Researcher: The target is a dehydrogenase from Gammaproteobacteria, with this sequence: MSQPMNVTFEQLALVRKILEAMSETEYVADEDHRLFIERFDELTELLKNNNNEDSLYLGQEMISQLFLRYPQITHLIPRELLWFFGGDCLHFMPDAEIDLFQQLEDQQYQAESEGKPFNWLLAKQQLLGVNEQE

The starting design is a 76-residue minibinder: MSEEEKLEEYLMRKISRISARNIEKSRKLIFEGTDEELIEFLSKNGIKPEDLEMALRILKKNFPKFFEEYKKKYLQ

This is the structural model for those sequences.
Amino acid sequence: MSQPMNVTFEQLALVRKILEAMSETEYVADEDHRLFIERFDELTELLKNNNNEDSLYLGQEMISQLFLRYPQITHLIPRELLWFFGGDCLHFMPDAEIDLFQQLEDQQYQAESEGKPFNWLLAKQQLLGVNEQE
Amino acid sequence: MSEEEKLEEYLMRKISRISARNIEKSRKLIFEGTDEELIEFLSKNGIKPEDLEMALRILKKNFPKFFEEYKKKYLQ
């Protein structure tokens, strides 16, 4: 189970706003930057129409290009977005972070199977607090 | 969606991530290992005992696709 799609769209919209704001710089105010944003919009539309293997693969490619072409903003990309797309995005995540997100997803699956609510952010903070104490 | 379909979807995503994280070991085990070795690998990567049979089937069925996508992105 992954995060709700409306959260994913909010995270994609955040990244898009960051990319658009970068148009103030000489380096990113060119045709290649505009085409990248256009392709990013294509990803968002593909996900709206069909959350499938093709949209996940395109998302993995777009995240990889963000790290390659836009290293100055990679710290602003929501980590949950990397987890949502998975695959190649795991290369940008330390093992401890992957373990954290897998624990969260397992807990979420268990809660949903029992018909219980699950608070992702609260669970994440609790796991981070436990790990730091060790 | 049925409970089994929900379980399969959850396991598919988890197996995909296990495979991506361990692509060379997964390749070696699928082509050179026994089913017992592959089940042990899945168990060590957090697959519960009751899910191991389905997880093994998922990994074997889908690994060629996972590896071909990896090759296209990183070896070509």

How does it sit?

Modeller: Every structure here is modelled, and every verdict on binding is a prediction drawn from that model, not a measurement. On the binder's first helix, Tyr10 and Lys14 meet target Asp106, Arg17 reaches target Trp83 and Glu105, Ala20 rests on target Gly87, and Arg21 pairs with target Asp95 and Asp99. On its fourth helix, Lys65, Glu69, Lys73 and Tyr74 meet target Glu53, Tyr57, Asp88 and His91, respectively.

Researcher: What does K73Q/Y74L do to the binder?

Modeller: Predicted binding is about the same, so the starting design remains the incumbent, our best so far. Gln73 still touches target Asp88 but cannot form the salt bridge, Leu74 lets go of target His91, and binder Ala20 leaves target Gly87. These contacts seem dispensable here.

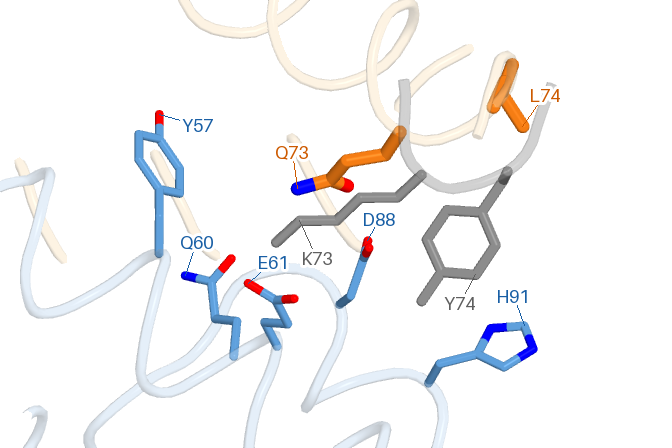
K73Q/Y74L near target Asp88 and His91, with old side chains gray, new ones orange and target residues blue. The close-ups each come from a single predicted structure, whose polar contacts are dashed; the text goes by what most predictions agree on, which may be fewer bonds.

Researcher: And K6A/L7I, on the first helix?

Modeller: That variant is predicted to bind worse. Both original residues only graze target Tyr109, yet the variant cannot be placed reliably. Such faint contacts don't explain the loss.

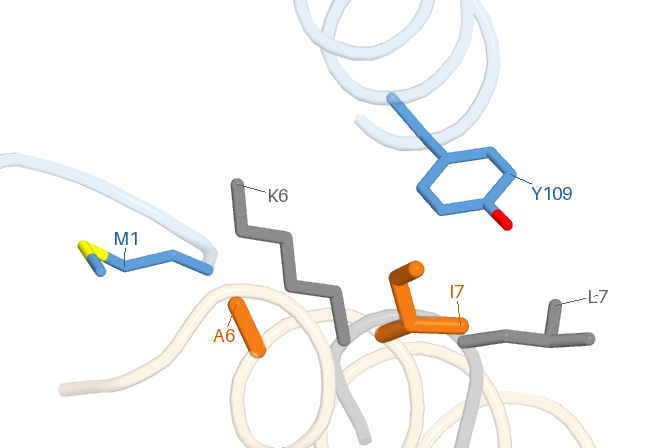
K6A/L7I beside target Met1 and Tyr109.

Researcher: What about A20L?

Modeller: It comes out level in the prediction and is not kept. Alanine rests on target Gly87, whereas the larger leucine finds no lasting partner. Binder Arg17 also loses its hydrogen bond to target Trp83, and binder Glu69 its contact with target Tyr57.

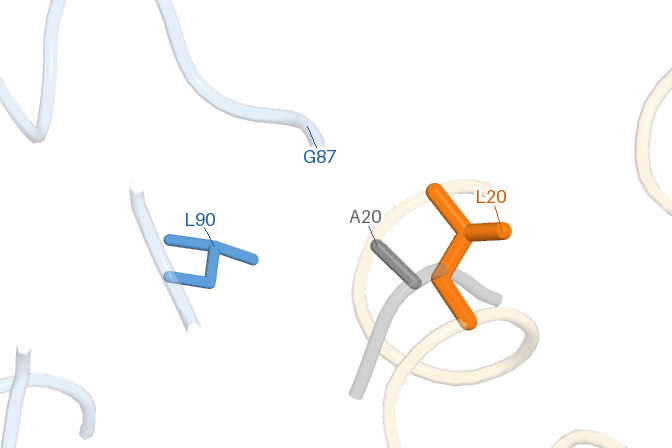
A20L near target Gly87 and Leu90.

Researcher: How does R13I fare?

Modeller: Predicted binding is far weaker. Arg13 only brushes target Ser2, Phe84 and Glu105, but with isoleucine no dependable arrangement emerges. A long, positive side chain may suit this spot near a glutamate better than a short, branched hydrophobe.

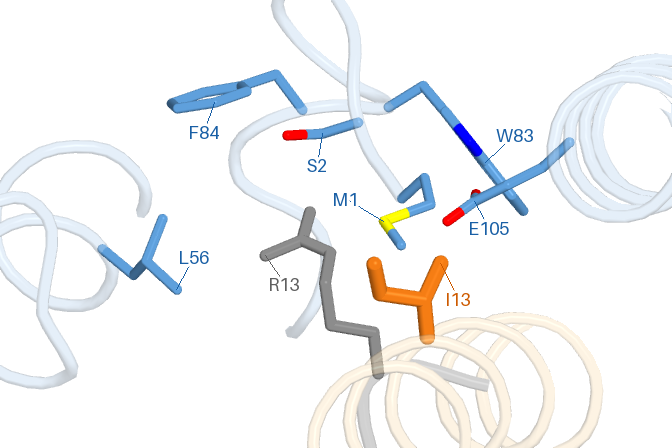
R13I overlaid on the earlier pose, near target Ser2, Phe84 and Glu105.

Researcher: What happens with Y10R/E69K?

Modeller: It is expected to be a much weaker binder, and its placement is uncertain. In the incumbent, Tyr10 hydrogen-bonds to target Asp106 and lies against target Tyr109, while Glu69 touches target Tyr57. Losing the aromatic ring could matter, but so could the charge reversal.

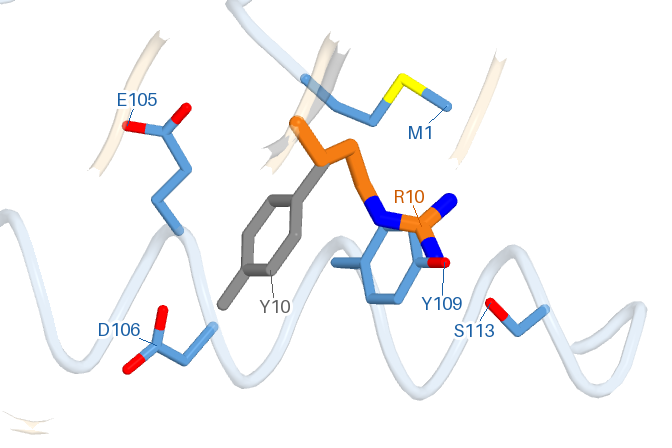
Y10R overlaid on the earlier pose, near target Asp106 and Tyr109.

Researcher: And F66Y/E69Q, on the fourth helix?

Modeller: This pair comes out ahead in the prediction and becomes the incumbent. Neither ring at position 66 holds a consistent target contact, and Gln69 leans on target Tyr57 as glutamate does. Removing a negative charge may help against this acidic target, though neither substitution can be credited alone.

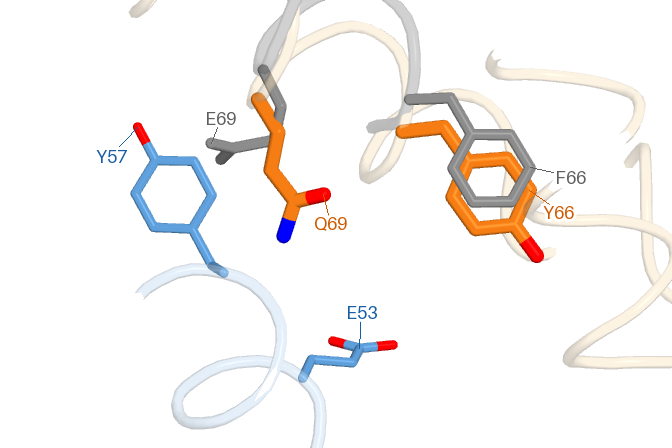
F66Y/E69Q near target Glu53 and Tyr57.

Researcher: From there, what does Y10L/R17Y do?

Modeller: It is predicted to bind far worse, with no trustworthy placement. Leucine cannot make Tyr10's hydrogen bond to target Asp106. Tyrosine lacks the charge of Arg17, which pairs with target Glu105 while bonding to the backbone of target Trp83. Either loss could be responsible.

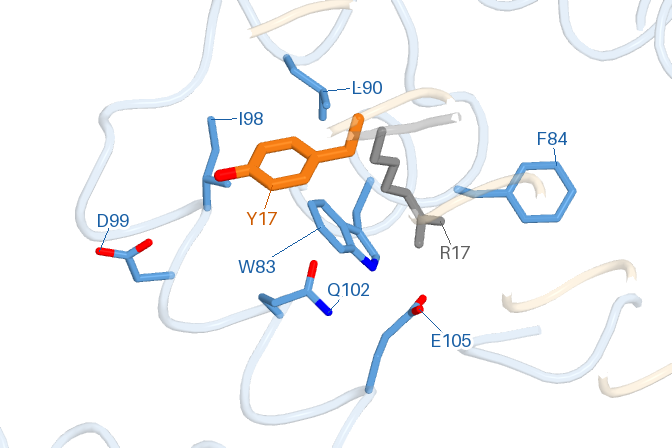
R17Y among target Trp83, Leu90 and Glu105.

Researcher: What about L7I/R13K?

Modeller: It comes out behind in the prediction. Leu7 sits against target Tyr109, which isoleucine hardly reaches. Arg13 here hydrogen-bonds to the backbone of target Phe84, whereas lysine only skims target Met1, Ser2 and Glu105. Preserving hydrophobicity and charge is apparently not enough for this pair.

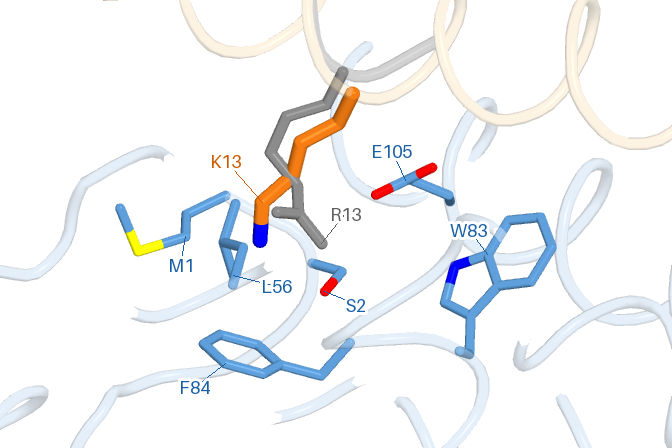
R13K near target Met1, Ser2, Phe84 and Glu105.

Researcher: And Y10W by itself?

Modeller: The substitution is computed to be strongly unfavorable. Tyr10 fits against target Glu105, Asp106 and Tyr109, while tryptophan leaves the binder's position unresolved. Aromatic character alone seems insufficient, perhaps because the larger ring fits poorly or lacks the hydroxyl.

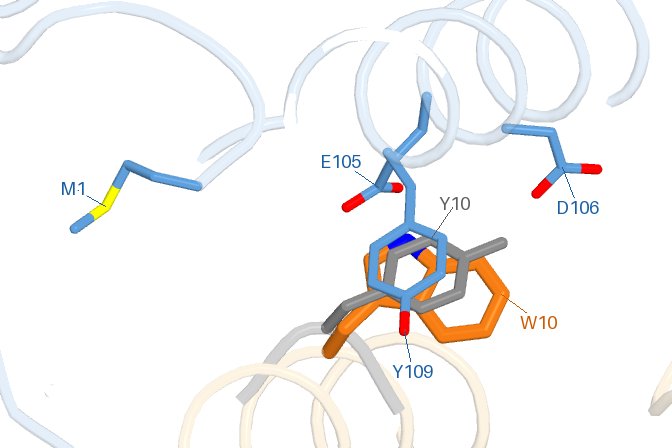
Y10W beside target Glu105, Asp106 and Tyr109.

Researcher: How does R17K/N62H compare?

Modeller: Predicted binding is stronger, and both substitutions carry forward. Lys17 keeps the backbone hydrogen bond to target Trp83 and adds contact with target Gly86. The salt bridge to target Glu105 passes to binder Arg13, which gives up its bond to target Phe84. On the fourth helix, His62 just reaches target Glu53, where asparagine has no stable contact. Their separate contributions are unknown.

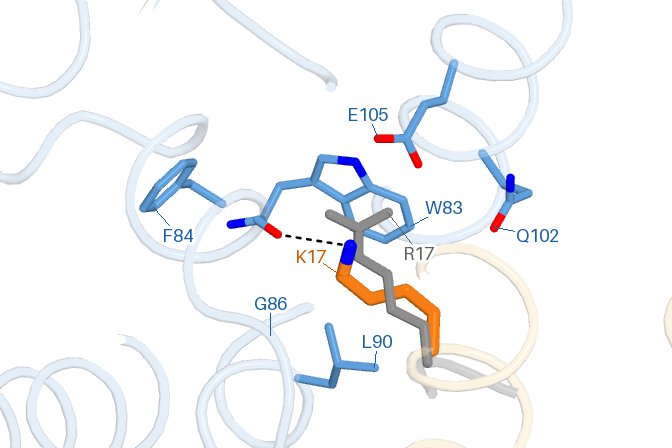
R17K among target Trp83, Gly86, Leu90 and Glu105.

Researcher: What does Y10S/K14S do?

Modeller: That variant falls far behind in the prediction and has no reliable docking position. Serines are probably too short to replace Tyr10's packing against target Tyr109 or Lys14's against target Gln102, and they cannot form Lys14's salt bridge to target Asp106.

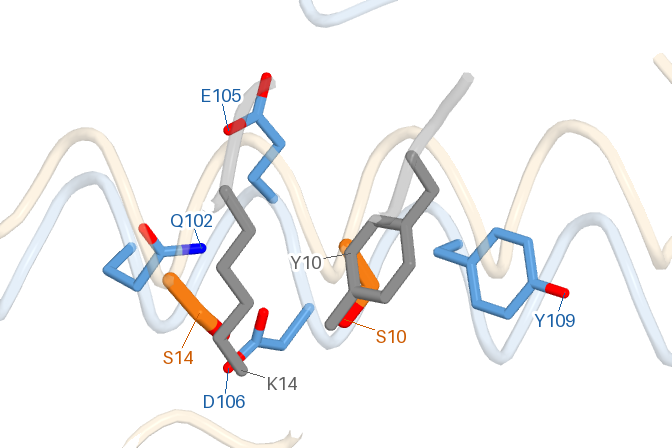
Y10S/K14S overlaid on the earlier pose, near target Gln102, Asp106 and Tyr109.

Researcher: And I30V, in the second helix?

Modeller: It is expected to be a much stronger binder and becomes the incumbent. Neither isoleucine nor valine engages the target steadily. Elsewhere, binder Lys17 gains a salt bridge to target Glu105, and binder Tyr66 settles on target Gly87 and hydrogen-bonds to target Asp88. Trimming a methyl group may let the helices seat differently, but that is an inference.

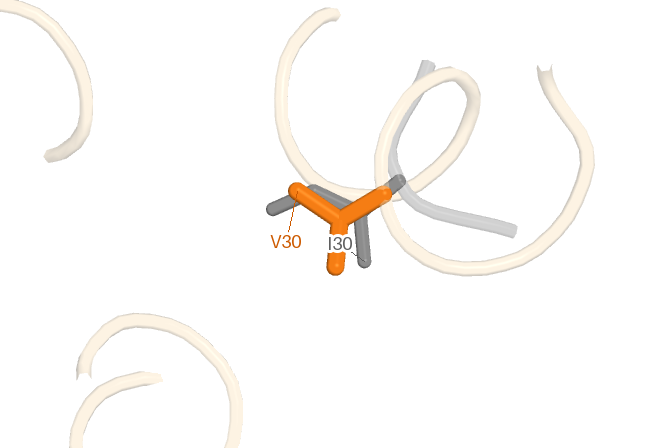
I30V, with no target residue close enough to draw.

Researcher: What about E9F, on the first helix?

Modeller: It is predicted to bind better and is adopted. Glu9 scarcely meets target Met1, whereas phenylalanine nestles against target Leu47, Asn52 and Phe84, a largely hydrophobic patch that plausibly suits its ring. The binder shifts, bringing its Met1, Tyr10 and Met12 onto target Asn50, Met1 and Glu53, respectively. In exchange, its Leu7 leaves target Tyr109 and its Tyr10 leaves target Asp106.

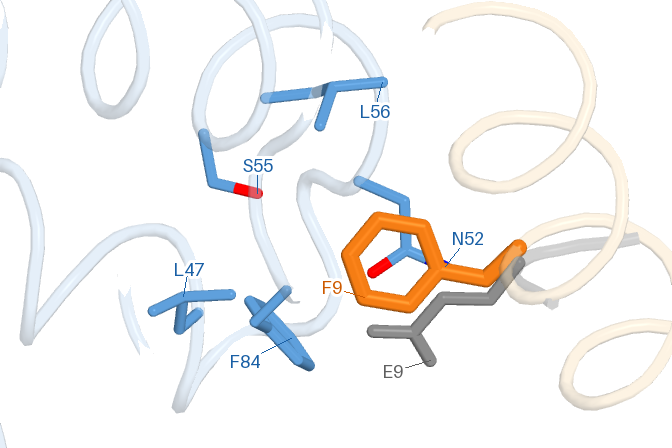
E9F near target Leu47, Asn52 and Phe84, with the old binder overlaid on the new pose.

Researcher: And K48V, in a loop?

Modeller: Predicted binding is essentially unchanged, so Lys48 stays. Valine keeps the packing and the hydrogen bond from its own backbone to target Tyr109, but drops lysine's contacts with target Gln110 and Ser113. Binder Lys14 gains packing against target Glu105. The loop's lysine side chain appears replaceable.

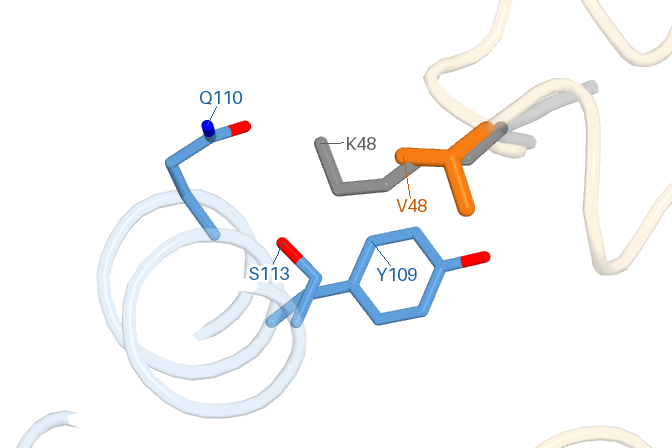
K48V beside target Tyr109, Gln110 and Ser113.

Researcher: How does R13I/K65I fare?

Modeller: The pair is computed to be highly unfavorable. In the incumbent, Arg13 lies along target Leu56 and Phe84, and Lys65 along target Tyr57; the variant has no convincing placement. That echoes R13I alone, although K65I may contribute.

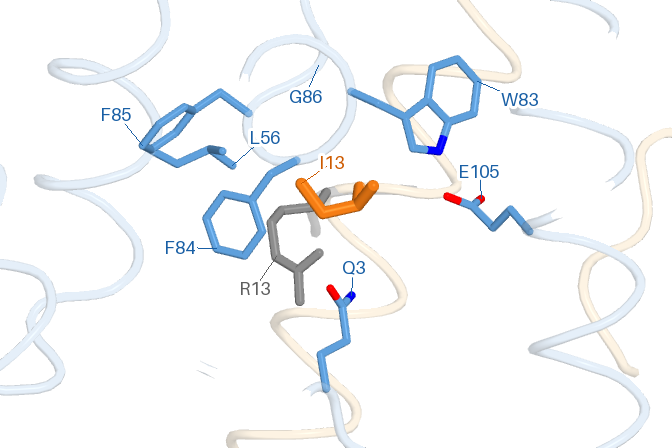
R13I overlaid on the earlier pose, near target Leu56 and Phe84.

Researcher: What about K65R?

Modeller: The prediction is roughly a tie, and the incumbent stands. Arginine rests on target Tyr57 just as lysine does, consistent with both being long and positive. Binder Lys48 loses touch with target Ser113 at no evident cost.

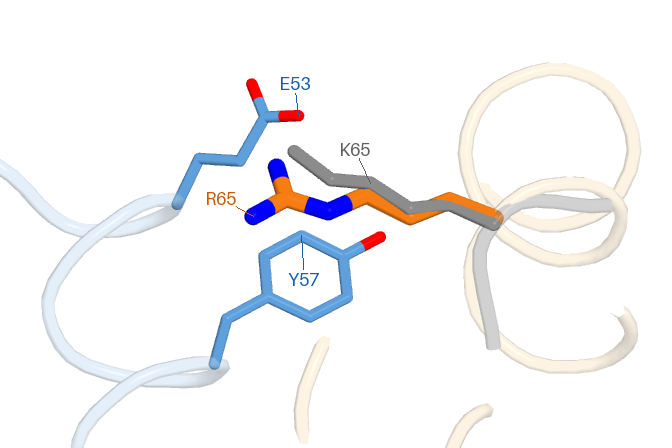
K65R near target Glu53 and Tyr57.

Researcher: And F9Y?

Modeller: Predicted binding is much weaker. Tyrosine leaves target Leu47, Asn52 and Phe84 and instead hydrogen-bonds to target Asn51. The binder shifts, recovering the earlier contacts of its Leu7 and Tyr10 but losing those gained elsewhere with E9F. The hydroxyl is probably hard to accommodate in the hydrophobic patch.

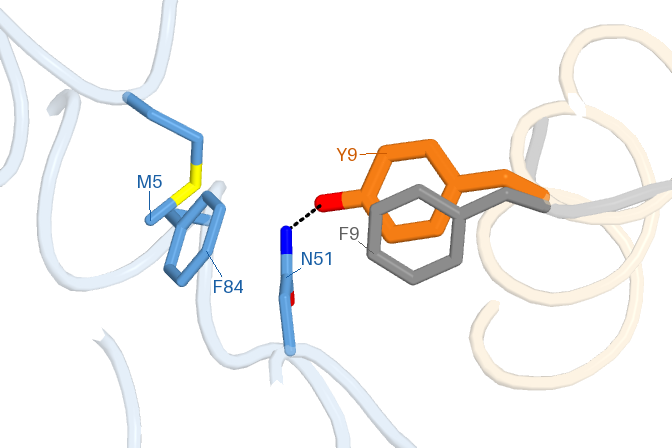
F9Y near target Met5, Asn51 and Phe84, with the old binder overlaid on the new pose.

Researcher: What does Y10V/R13V do?

Modeller: It is predicted to bind far worse. Val10 keeps target Met1 but loses target Tyr109, and Val13 keeps target Leu56 but loses target Phe84, suggesting that valines cannot span these surfaces. Binder Phe9 also slips off target Leu47, and binder Lys14 loses its salt bridges to target Glu105 and Asp106. New contacts, including a hydrogen bond from binder Ser16 to target Gln60, do not appear to compensate.

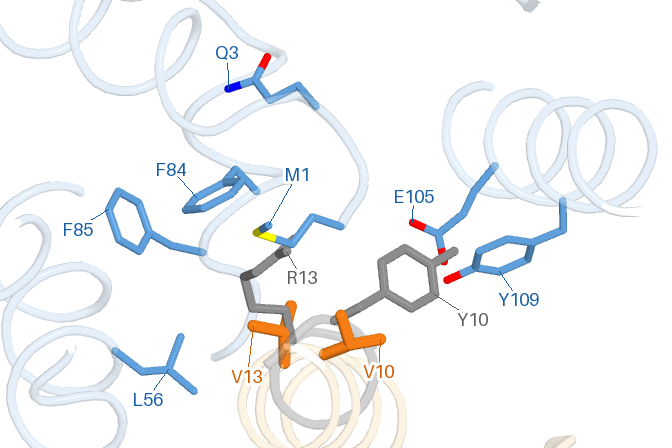
Y10V/R13V among target Met1, Leu56, Phe84 and Tyr109.

Researcher: Which design is best overall?

Modeller: The one carrying E9F/R17K/I30V/N62H/F66Y/E69Q. It is expected to be a far stronger binder than the start, and its interface is modelled with confidence.

Its sequence is: MSEEEKLEFYLMRKISKISARNIEKSRKLVFEGTDEELIEFLSKNGIKPEDLEMALRILKKHFPKYFEQYKKKYLQ

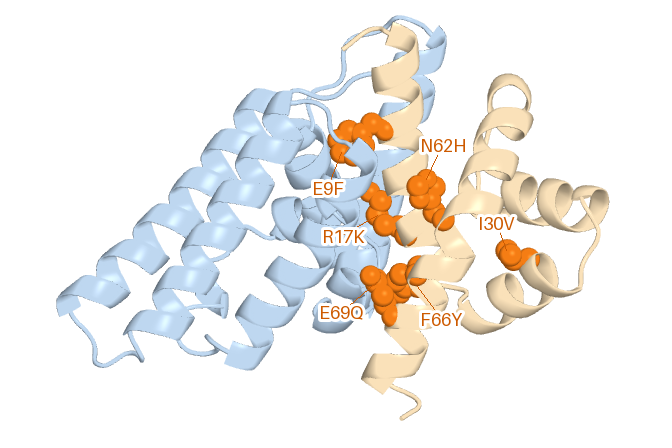
The final complex, with the target pale blue, the binder pale orange and side chains that differ from the start as orange spheres.

Researcher: So what does this target want from a binder?

Modeller: The predictions favor a first helix that combines aromatic packing with long, positive side chains. That means phenylalanine at 9 against target Leu47 and Phe84, tyrosine at 10 against target Tyr109, and arginine at 13 across target Leu56 and Phe84. Binder Lys14, Lys17 and Arg21 complement the target's acidic Glu105, Asp106 and Asp99, with Lys17 also bonding to the backbone of target Trp83.

The fourth helix adds support around target Glu53, Tyr57 and Asp88, and valine is favored at binder position 30, away from the interface. Binder positions 20, 48, 73 and 74 tolerate the substitutions tried, and 65 accepts arginine. The predictions argue against tyrosine at 9, tryptophan at 10 and isoleucine at 13, and every variant that replaces binder Tyr10 or Arg13 is computed to bind worse.